The binder, a nanobody, covers a helix and the loop just after it on a bacterial GIY-YIG nuclease family protein, a surface where exposed hydrophobic side chains lie beside polar and positively charged ones.

Target sequence: MSSSTPARTRAEQKRQYREQPRQAGIYLIRNTVSGKLLLGSSMNLHGPLNRHRFMLSIGAHPNRALQDDWRRLGPDAFEFTVAEVVTPQDEEAGPHEDELWLLEQVWIERTSPFGERGYNLHPRIRDA

Starting nanobody: EVQLVESGGGLVQAGGSLRLSCVASGILVRDHNLAWYRQPPGNERDWVATIYEDFTKYADSVKGRFTVSRDNAKNTLYLQMNSLEPEDTATYYCWDVDDDIWGQGTLVTVSS

This is the structural model for those sequences.
Amino acid sequence: MSSSTPARTRAEQKRQYREQPRQAGIYLIRNTVSGKLLLGSSMNLHGPLNRHRFMLSIGAHPNRALQDDWRRLGPDAFEFTVAEVVTPQDEEAGPHEDELWLLEQVWIERTSPFGERGYNLHPRIRDA
Amino acid sequence: EVQLVESGGGLVQAGGSLRLSCVASGILVRDHNLAWYRQPPGNERDWVATIYEDFTKYADSVKGRFTVSRDNAKNTLYLQMNSLEPEDTATYYCWDVDDDIWGQGTLVTVSS
Repeated sequence: MSSSTPARTRAEQKRQYREQPRQAGIYLIRNTVSGKLLLGSSMNLHGPLNRHRFMLSIGAHPNRALQDDWRRLGPDAFEFTVAEVVTPQDEEAGPHEDELWLLEQVWIERTSPFGERGYNLHPRIRDA
Repeated sequence: EVQLVESGGGLVQAGGSLRLSCVASGILVRDHNLAWYRQPPGNERDWVATIYEDFTKYADSVKGRFTVSRDNAKNTLYLQMNSLEPEDTATYYCWDVDDDIWGQGTLVTVSS
């Protein structure tokens, strides 16, 4: 379900709580015209994709290069995808923040989402 | 579990003021991107205002009249609405953008 601007109905909200387990993983926002990427990670994947889409839609995204390209190219030029979901080593415990951090480093290495290749400014050390 | 509960809606005369509250649980309002939306009768929800860290932004239709703020000690998001017009009549919702969780809404009716 898209959460860009419309609010969900009461029934949709109840169903979403029951049917959307927390998923940790890596997401990508790809500028399909330039090929530039924004790479991120989250312990709850559906949240940050909504946040990015929302902030871009109101002209308030803190990543200025991404916001500028969004304004110039329009929302249809961008793809929001889940790149990989963390597979926890202990299914009963669920994903661990250390597992997510390691997966993020792997994806950063693969994609180098900096400079001309992307919107990431510098790898940030995660508090974990 | 994240929950947001709006309050403070009611009937107010045009030109009047009203303050809406959104009490949060399961998150700290200081750490989250939060927004106000409104749904006029028979229409879709429209964005009103956003607060995140030191950043605020407003829809053009409410700029200068509405102020979003928060009280971290009470874990509450506020929307101060001044110079209300009949076109501001709507159900107002708060939204935790980061968790994609909406409150139940509070009705504001502005009479002419």

Numbering runs sequentially along each chain, not by an antibody scheme. All structures and binding effects here come from computer modelling, and none has been measured.

At the start, the target's Phe54 is surrounded by the binder's Ala35, Tyr37, Trp47, Thr50, Trp95 and Val97. Binder Trp47 and Thr50 also reach the target's Ile58, and binder Phe55 rests on the target's Met55 and Ala60. In CDR3, Asp98 and Asp100 form salt bridges with the target's Arg51 and Arg8, respectively.

## Candidate 1

D98N + D99E ranks lower than the starting design. In CDR3, Asp98 pairs with the target's Arg51, while Asp99 has no steady partner. Asparagine keeps the shape of aspartate but removes the charge, a plausible cost beside arginine. The candidate cannot be placed with confidence, however, and neither mutation is isolated.

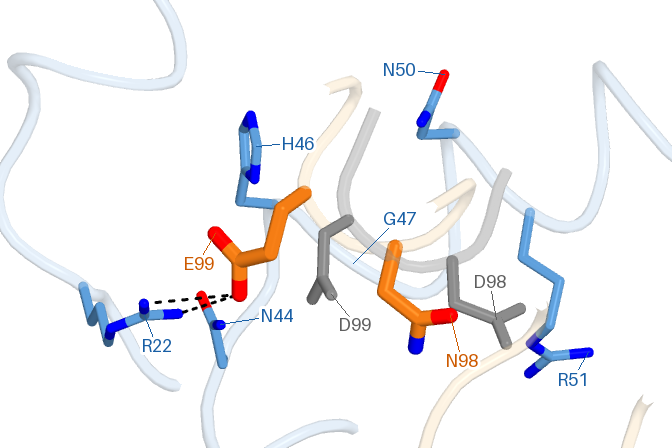
D98N + D99E near target Asn50 and Arg51, with old side chains gray, new ones orange and target residues blue. Each close-up shows one of several predicted models, with close polar atoms joined by dashes; a bond that most other predictions lack is treated as absent in the text.

## Candidate 2

With K57T + V97T, predicted binding is greatly reduced. Lys57 in CDR2 only grazes the target's Ile58, Gly59 and Ala60, whereas Val97 in CDR3 lies against its Arg51 and Phe54. Threonine swaps a methyl of valine for a hydroxyl, which may suit that aromatic neighbor poorly, though no reliable pose emerges to check this.

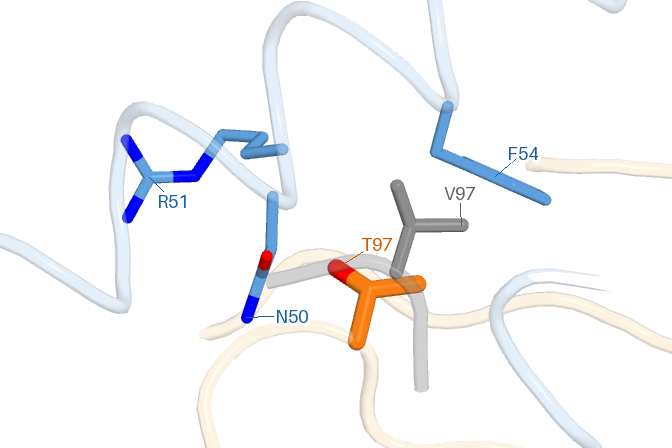
V97T with target Asn50, Arg51 and Phe54.

## Candidate 3

T50P + F55N is expected to be a weaker binder. Both CDR2 residues cover hydrophobic target surface, Thr50 at Phe54 and Ile58, and Phe55 at Met55 and Ala60. Proline could distort the backbone and asparagine gives up the ring, but the modelled complex is too uncertain to tell which matters.

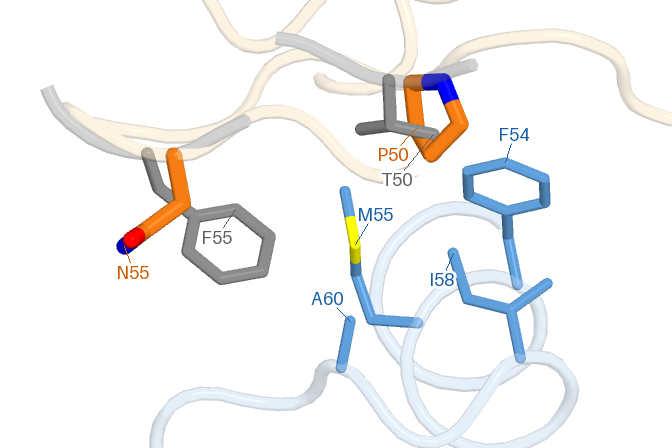
T50P + F55N with target Phe54, Met55, Ile58 and Ala60.

## Candidate 4

The calculation strongly disfavors K57F + D100F. Binder Asp100 hydrogen-bonds to the target's Ser3, pairs with its Arg8 and touches its Asn50. Phenylalanine can make neither polar interaction, and a second ring replaces the peripheral Lys57. With no dependable pose, the loss cannot be assigned to either change.

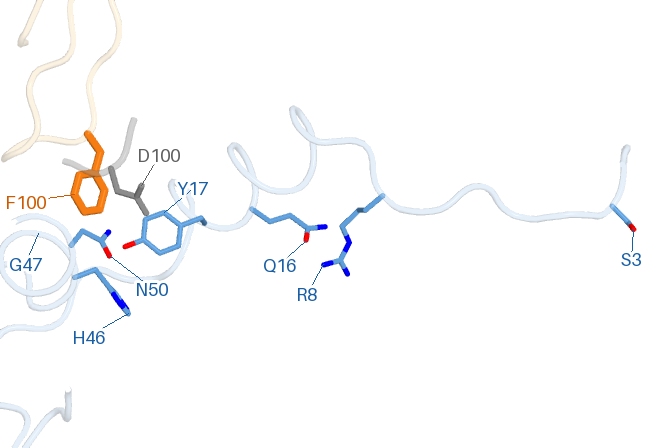
D100F with target Ser3, Arg8 and Asn50.

## Candidate 5

F55I + D98Q ranks far lower. Isoleucine keeps binder position 55 hydrophobic but trades the flat ring on the target's Met55 for a branched chain, and glutamine leaves the target's Arg51 without its acidic partner. Either could contribute, and the binding geometry remains unresolved.

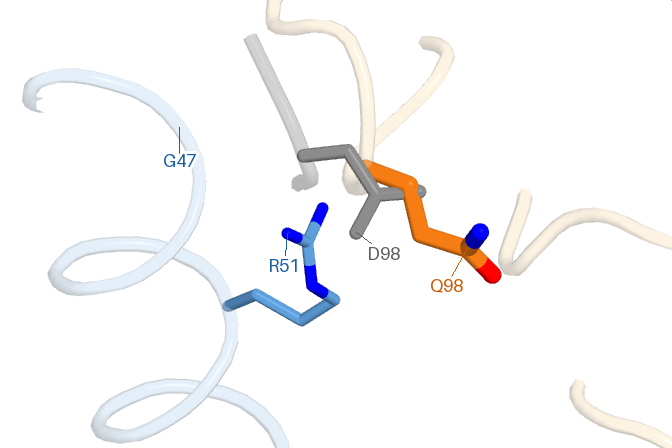
D98Q with target Gly47 and Arg51.

## Candidate 6

N33G leaves predicted binding essentially unchanged. Asn33 in CDR1 only brushes the target's Arg51, Phe54 and Met55, and glycine makes no lasting contact, so the amide appears to contribute little. The starting design remains the best design so far.

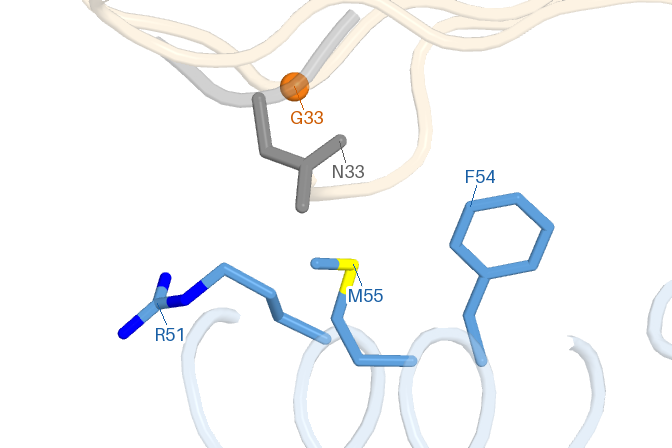
N33G with target Arg51, Phe54 and Met55.

## Candidate 7

T50D + K57I is predicted to diminish binding sharply, and yields no trustworthy pose. Aspartate puts a charge where binder Thr50 meets the target's Phe54 and Ile58, probably an expensive place to shed water. Lys57 has also changed in several heavy losses now, so it may matter despite its faint contacts.

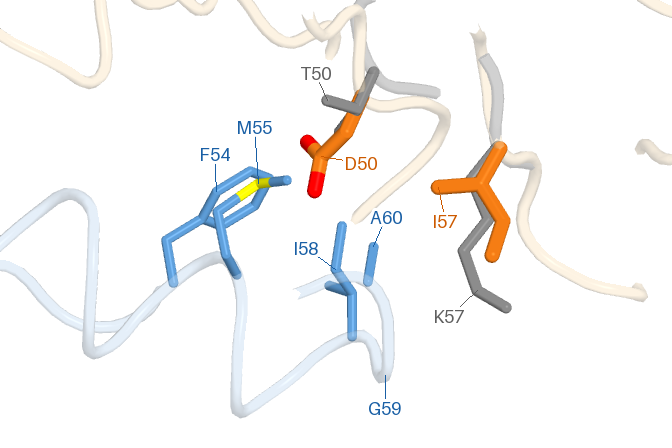
T50D + K57I laid onto the earlier design's pose, with target Phe54, Ile58 and Ala60.

## Candidate 8

For D99K + I101F, predicted binding stays about the same. Neither CDR3 residue has a steady contact beforehand. Lys99 now hydrogen-bonds to and leans on the target's Tyr17, and Phe101 lies against its Gln13, Lys14 and Tyr17. Lys99 also approaches the target's Arg22, where repulsion may offset the gains. The pair is not kept.

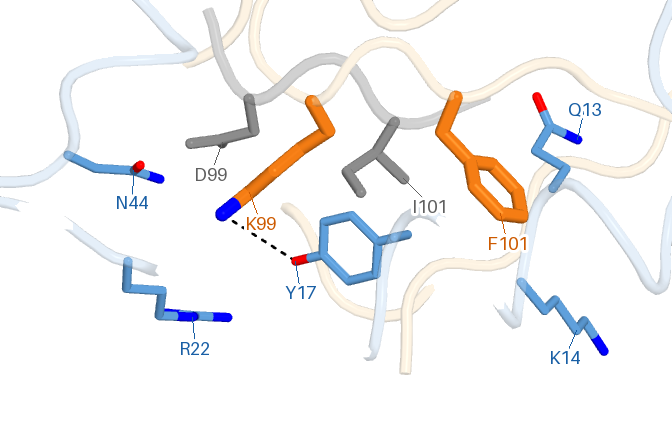
D99K + I101F with target Gln13, Lys14, Tyr17 and Arg22.

## Candidate 9

N33S is favored by the calculation and becomes the best design so far. Serine settles against the target's Arg51, which asparagine only skimmed, while binder Thr50 loses touch with the target's Ile58. A compact side chain that actually meets Arg51 may help, as glycine cannot, but these contacts explain the gain only partly.

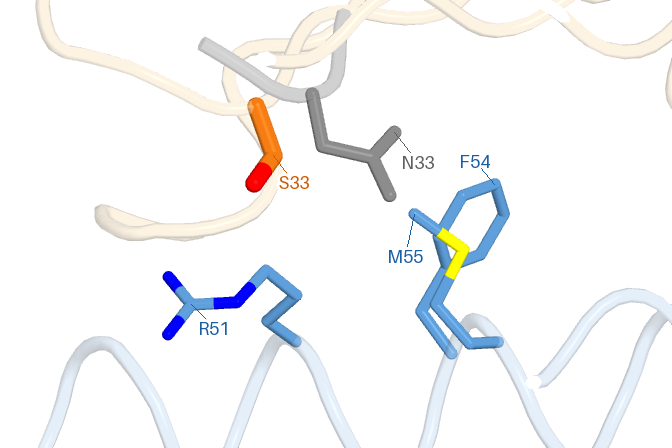
N33S with target Arg51, Phe54 and Met55.

## Candidate 10

S33N + I101F ranks about level with the best design so far. The restored Asn33 now contacts the target's Arg51, as serine does. Phe101 extends isoleucine's contact with the target's Gln13 to Lys14 and Tyr17, and binder Val97 gains a backbone hydrogen bond to the target's Asn50. The additions bring no net benefit, so Ser33 and Ile101 stay.

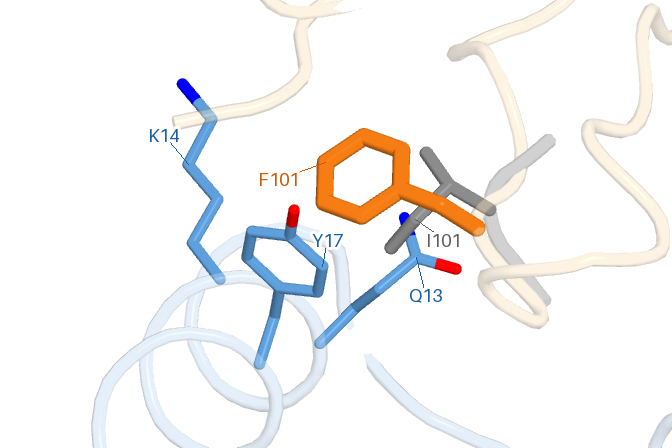
I101F with target Gln13, Lys14 and Tyr17.

## Candidate 11

F55Y + D98H is expected to be a much weaker binder. In the Ser33 design, Asp98 touches the target's Gly47, makes a backbone hydrogen bond with its Asn50 and pairs with its Arg51. Histidine is bulkier and not acidic, while tyrosine adds a hydroxyl to the ring on the target's Met55 and Ala60. No convincing pose is found.

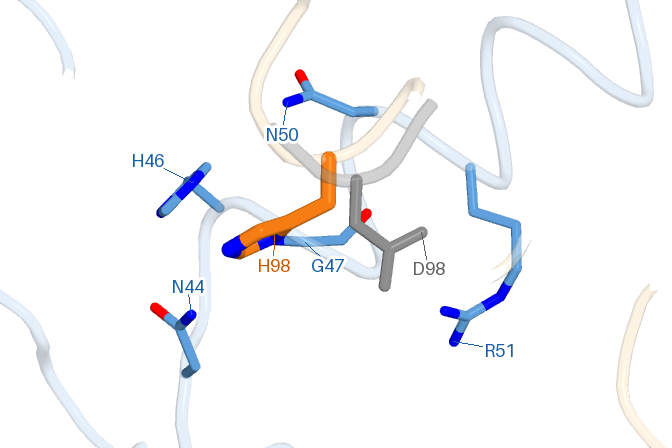
D98H laid onto the earlier design's pose, with target Gly47, Asn50 and Arg51.

## Candidate 12

S33I + D100G is predicted to boost binding, and both mutations are carried forward. Ile33 reaches beyond the target's Arg51 to Phe54 and Met55, a natural setting for a hydrophobic chain. Gly100 gives up the salt bridge to the target's Arg8, evidently a dispensable one, and barely meets its Arg18 and Asn50.

The nanobody also shifts: its Tyr52 hydrogen-bonds to the target's Arg51, its Lys57 contacts Ile58, and its Trp95 leaves Phe54. The gain cannot be split between the mutations.

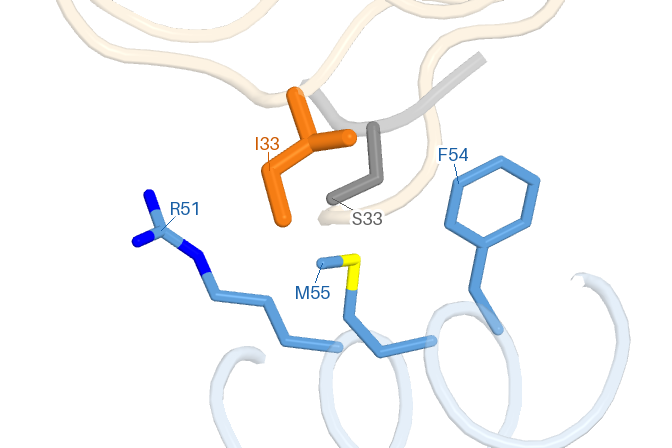
S33I with target Arg51, Phe54 and Met55.

## Candidate 13

D31Y + G100E ranks higher and is now the best design so far. Tyr31 in CDR1 keeps the backbone hydrogen bond to the target's Arg51 and adds packing on Lys14 and Tyr17, in a second target helix. A ring is well suited to a lysine's aliphatic stem and to another aromatic. Binder Glu100 rests on the target's Asn50.

The pose moves again, giving binder Leu28 packing and a backbone hydrogen bond with the target's Tyr17, though binder Arg30 nears the like-charged target Arg10. The wider CDR1 footprint is a plausible source of the gain, but Glu100 may share in it.

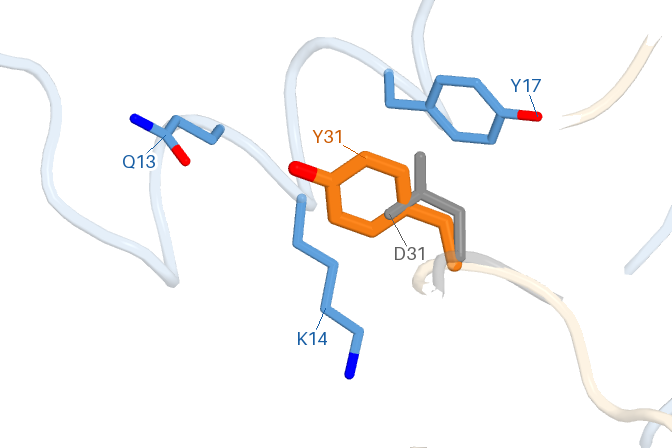
D31Y with target Gln13, Lys14 and Tyr17, the old binder laid onto the new pose.

## Candidate 14

Predicted binding falls steeply with L28V + H32M. Leu28 and His32 of CDR1 each touch and hydrogen-bond to the target's Tyr17, Leu28 through a backbone bond. Neither the shorter valine nor methionine, which lacks histidine's polar ring, holds a contact. Binder Tyr31 also loses the target's Lys14 and Tyr17, suggesting that this loop grips as a unit.

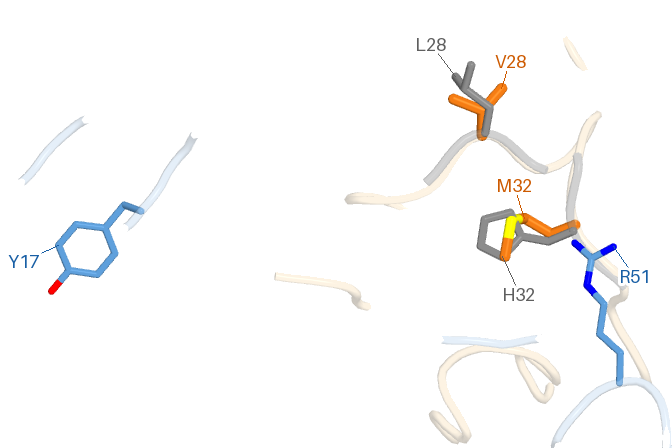
L28V + H32M with target Tyr17 and Arg51.

## Candidate 15

D98F + D99N is heavily disfavored by the calculation. Binder Asp98 still engages the target's Asn50 and Arg51, and Asp99 by now hydrogen-bonds to the target's His46. Both charges disappear, and a large ring enters a polar site. Losing the salt bridge is a likely cost, although the complex is too poorly defined to confirm it.

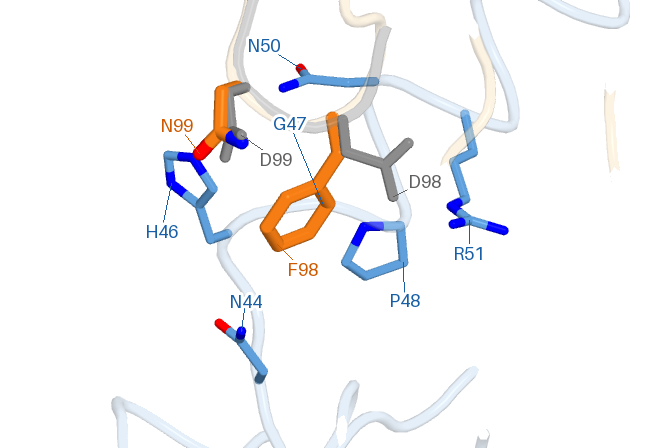
D98F + D99N laid onto the earlier design's pose, with target His46, Asn50 and Arg51.

## Candidate 16

F55Y + D99E ranks lower than the best design so far. The ring at binder position 55 moves from the target's Met55 to Ala60, and the longer Glu99 loses the hydrogen bond to the target's His46. Binder Glu53 also loses its salt bridge with the target's Lys14. Even conservative changes seem able to disturb this fit.

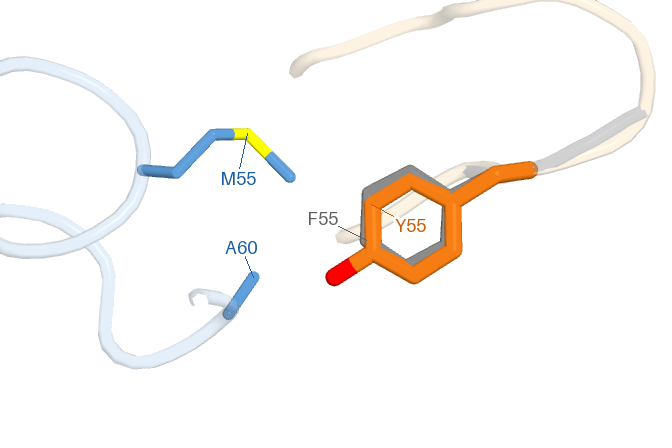
F55Y with target Met55 and Ala60, the old binder laid onto the new pose.

## Candidate 17

With D98N + E100D, predicted binding is much reduced. Asp100 touches the target's Asn50 just as glutamate does, but Asn98 loses Asn50 and Arg51 and merely grazes the target's Gly47. As the nanobody shifts, its Trp95 and Val97 pick up the target's Phe54 and Arg51, respectively, while its Leu28 lets go of Tyr17. The missing charge at 98 is the likelier cause, though it is not isolated.

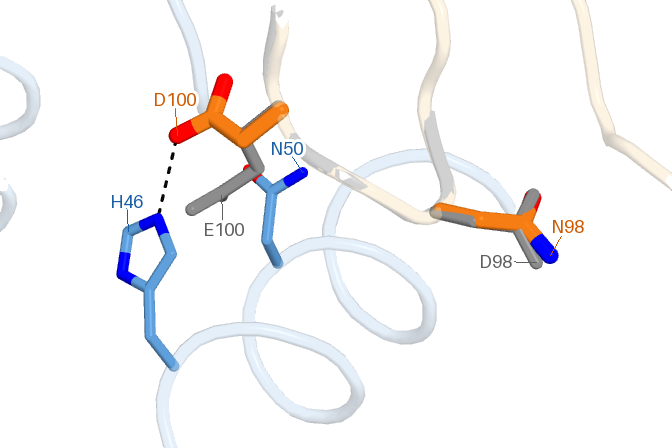
D98N + E100D with target His46 and Asn50, the old binder laid onto the new pose.

## Candidate 18

I27E + E100R is predicted to diminish binding. Ile27 in CDR1 lightly touches the target's Tyr17, and glutamate does not hold even that contact. Arg100 still meets the target's Asn50 but reverses the charge facing a basic surface. The pose shifts and binder Leu28 again loses the target's Tyr17, which may account for the drop.

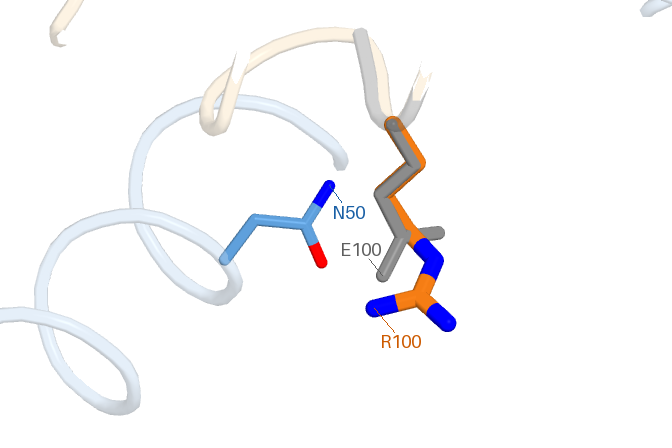
E100R with target Asn50, the old binder laid onto the new pose.

## What this target wants from a binder

The best design overall is candidate 13, which carries D31Y + N33I + D100E relative to the start. It ranks far higher than the starting nanobody, with moderate confidence in its predicted interface.

Final sequence: EVQLVESGGGLVQAGGSLRLSCVASGILVRYHILAWYRQPPGNERDWVATIYEDFTKYADSVKGRFTVSRDNAKNTLYLQMNSLEPEDTATYYCWDVDDEIWGQGTLVTVSS

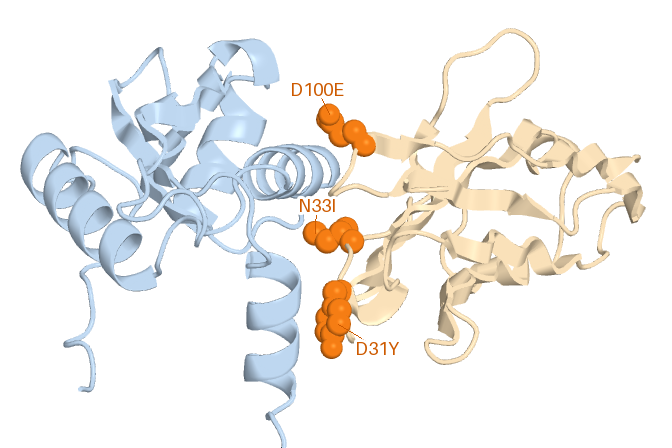
The final complex, with the target pale blue, the binder pale orange and side chains that differ from the start as orange spheres.

The predictions favor an uncharged, largely hydrophobic cradle for the target's Phe54, built from binder Ile33, Ala35, Tyr37, Trp47, Thr50 and Val97, with Trp47 extending to the target's Ile58 and Phe55 covering its Met55. Beside this patch, the target's Arg51 appears to want an acid at binder position 98, since every candidate that replaces Asp98 ranks lower, albeit always alongside another mutation. Binder Asp99 adds a hydrogen bond to the target's His46, while position 100 can do without its original salt bridge.

The calculation also favors covering the second helix. There, binder Leu28, Tyr31 and His32 gather around the target's Tyr17, Tyr52 hydrogen-bonds to the target's Lys14, Arg18 and Arg51, and Glu53 pairs with its Lys14. Reaching this helix with Phe101 brings no net predicted gain in either pairing, so extra contact alone is not enough.

On these predictions, which come mostly from paired mutations, it is best to avoid removing the charge at 98, adding polarity against the target's Phe54, replacing binder Phe55 or Lys57, and making changes that pull CDR1 away from the target's Tyr17.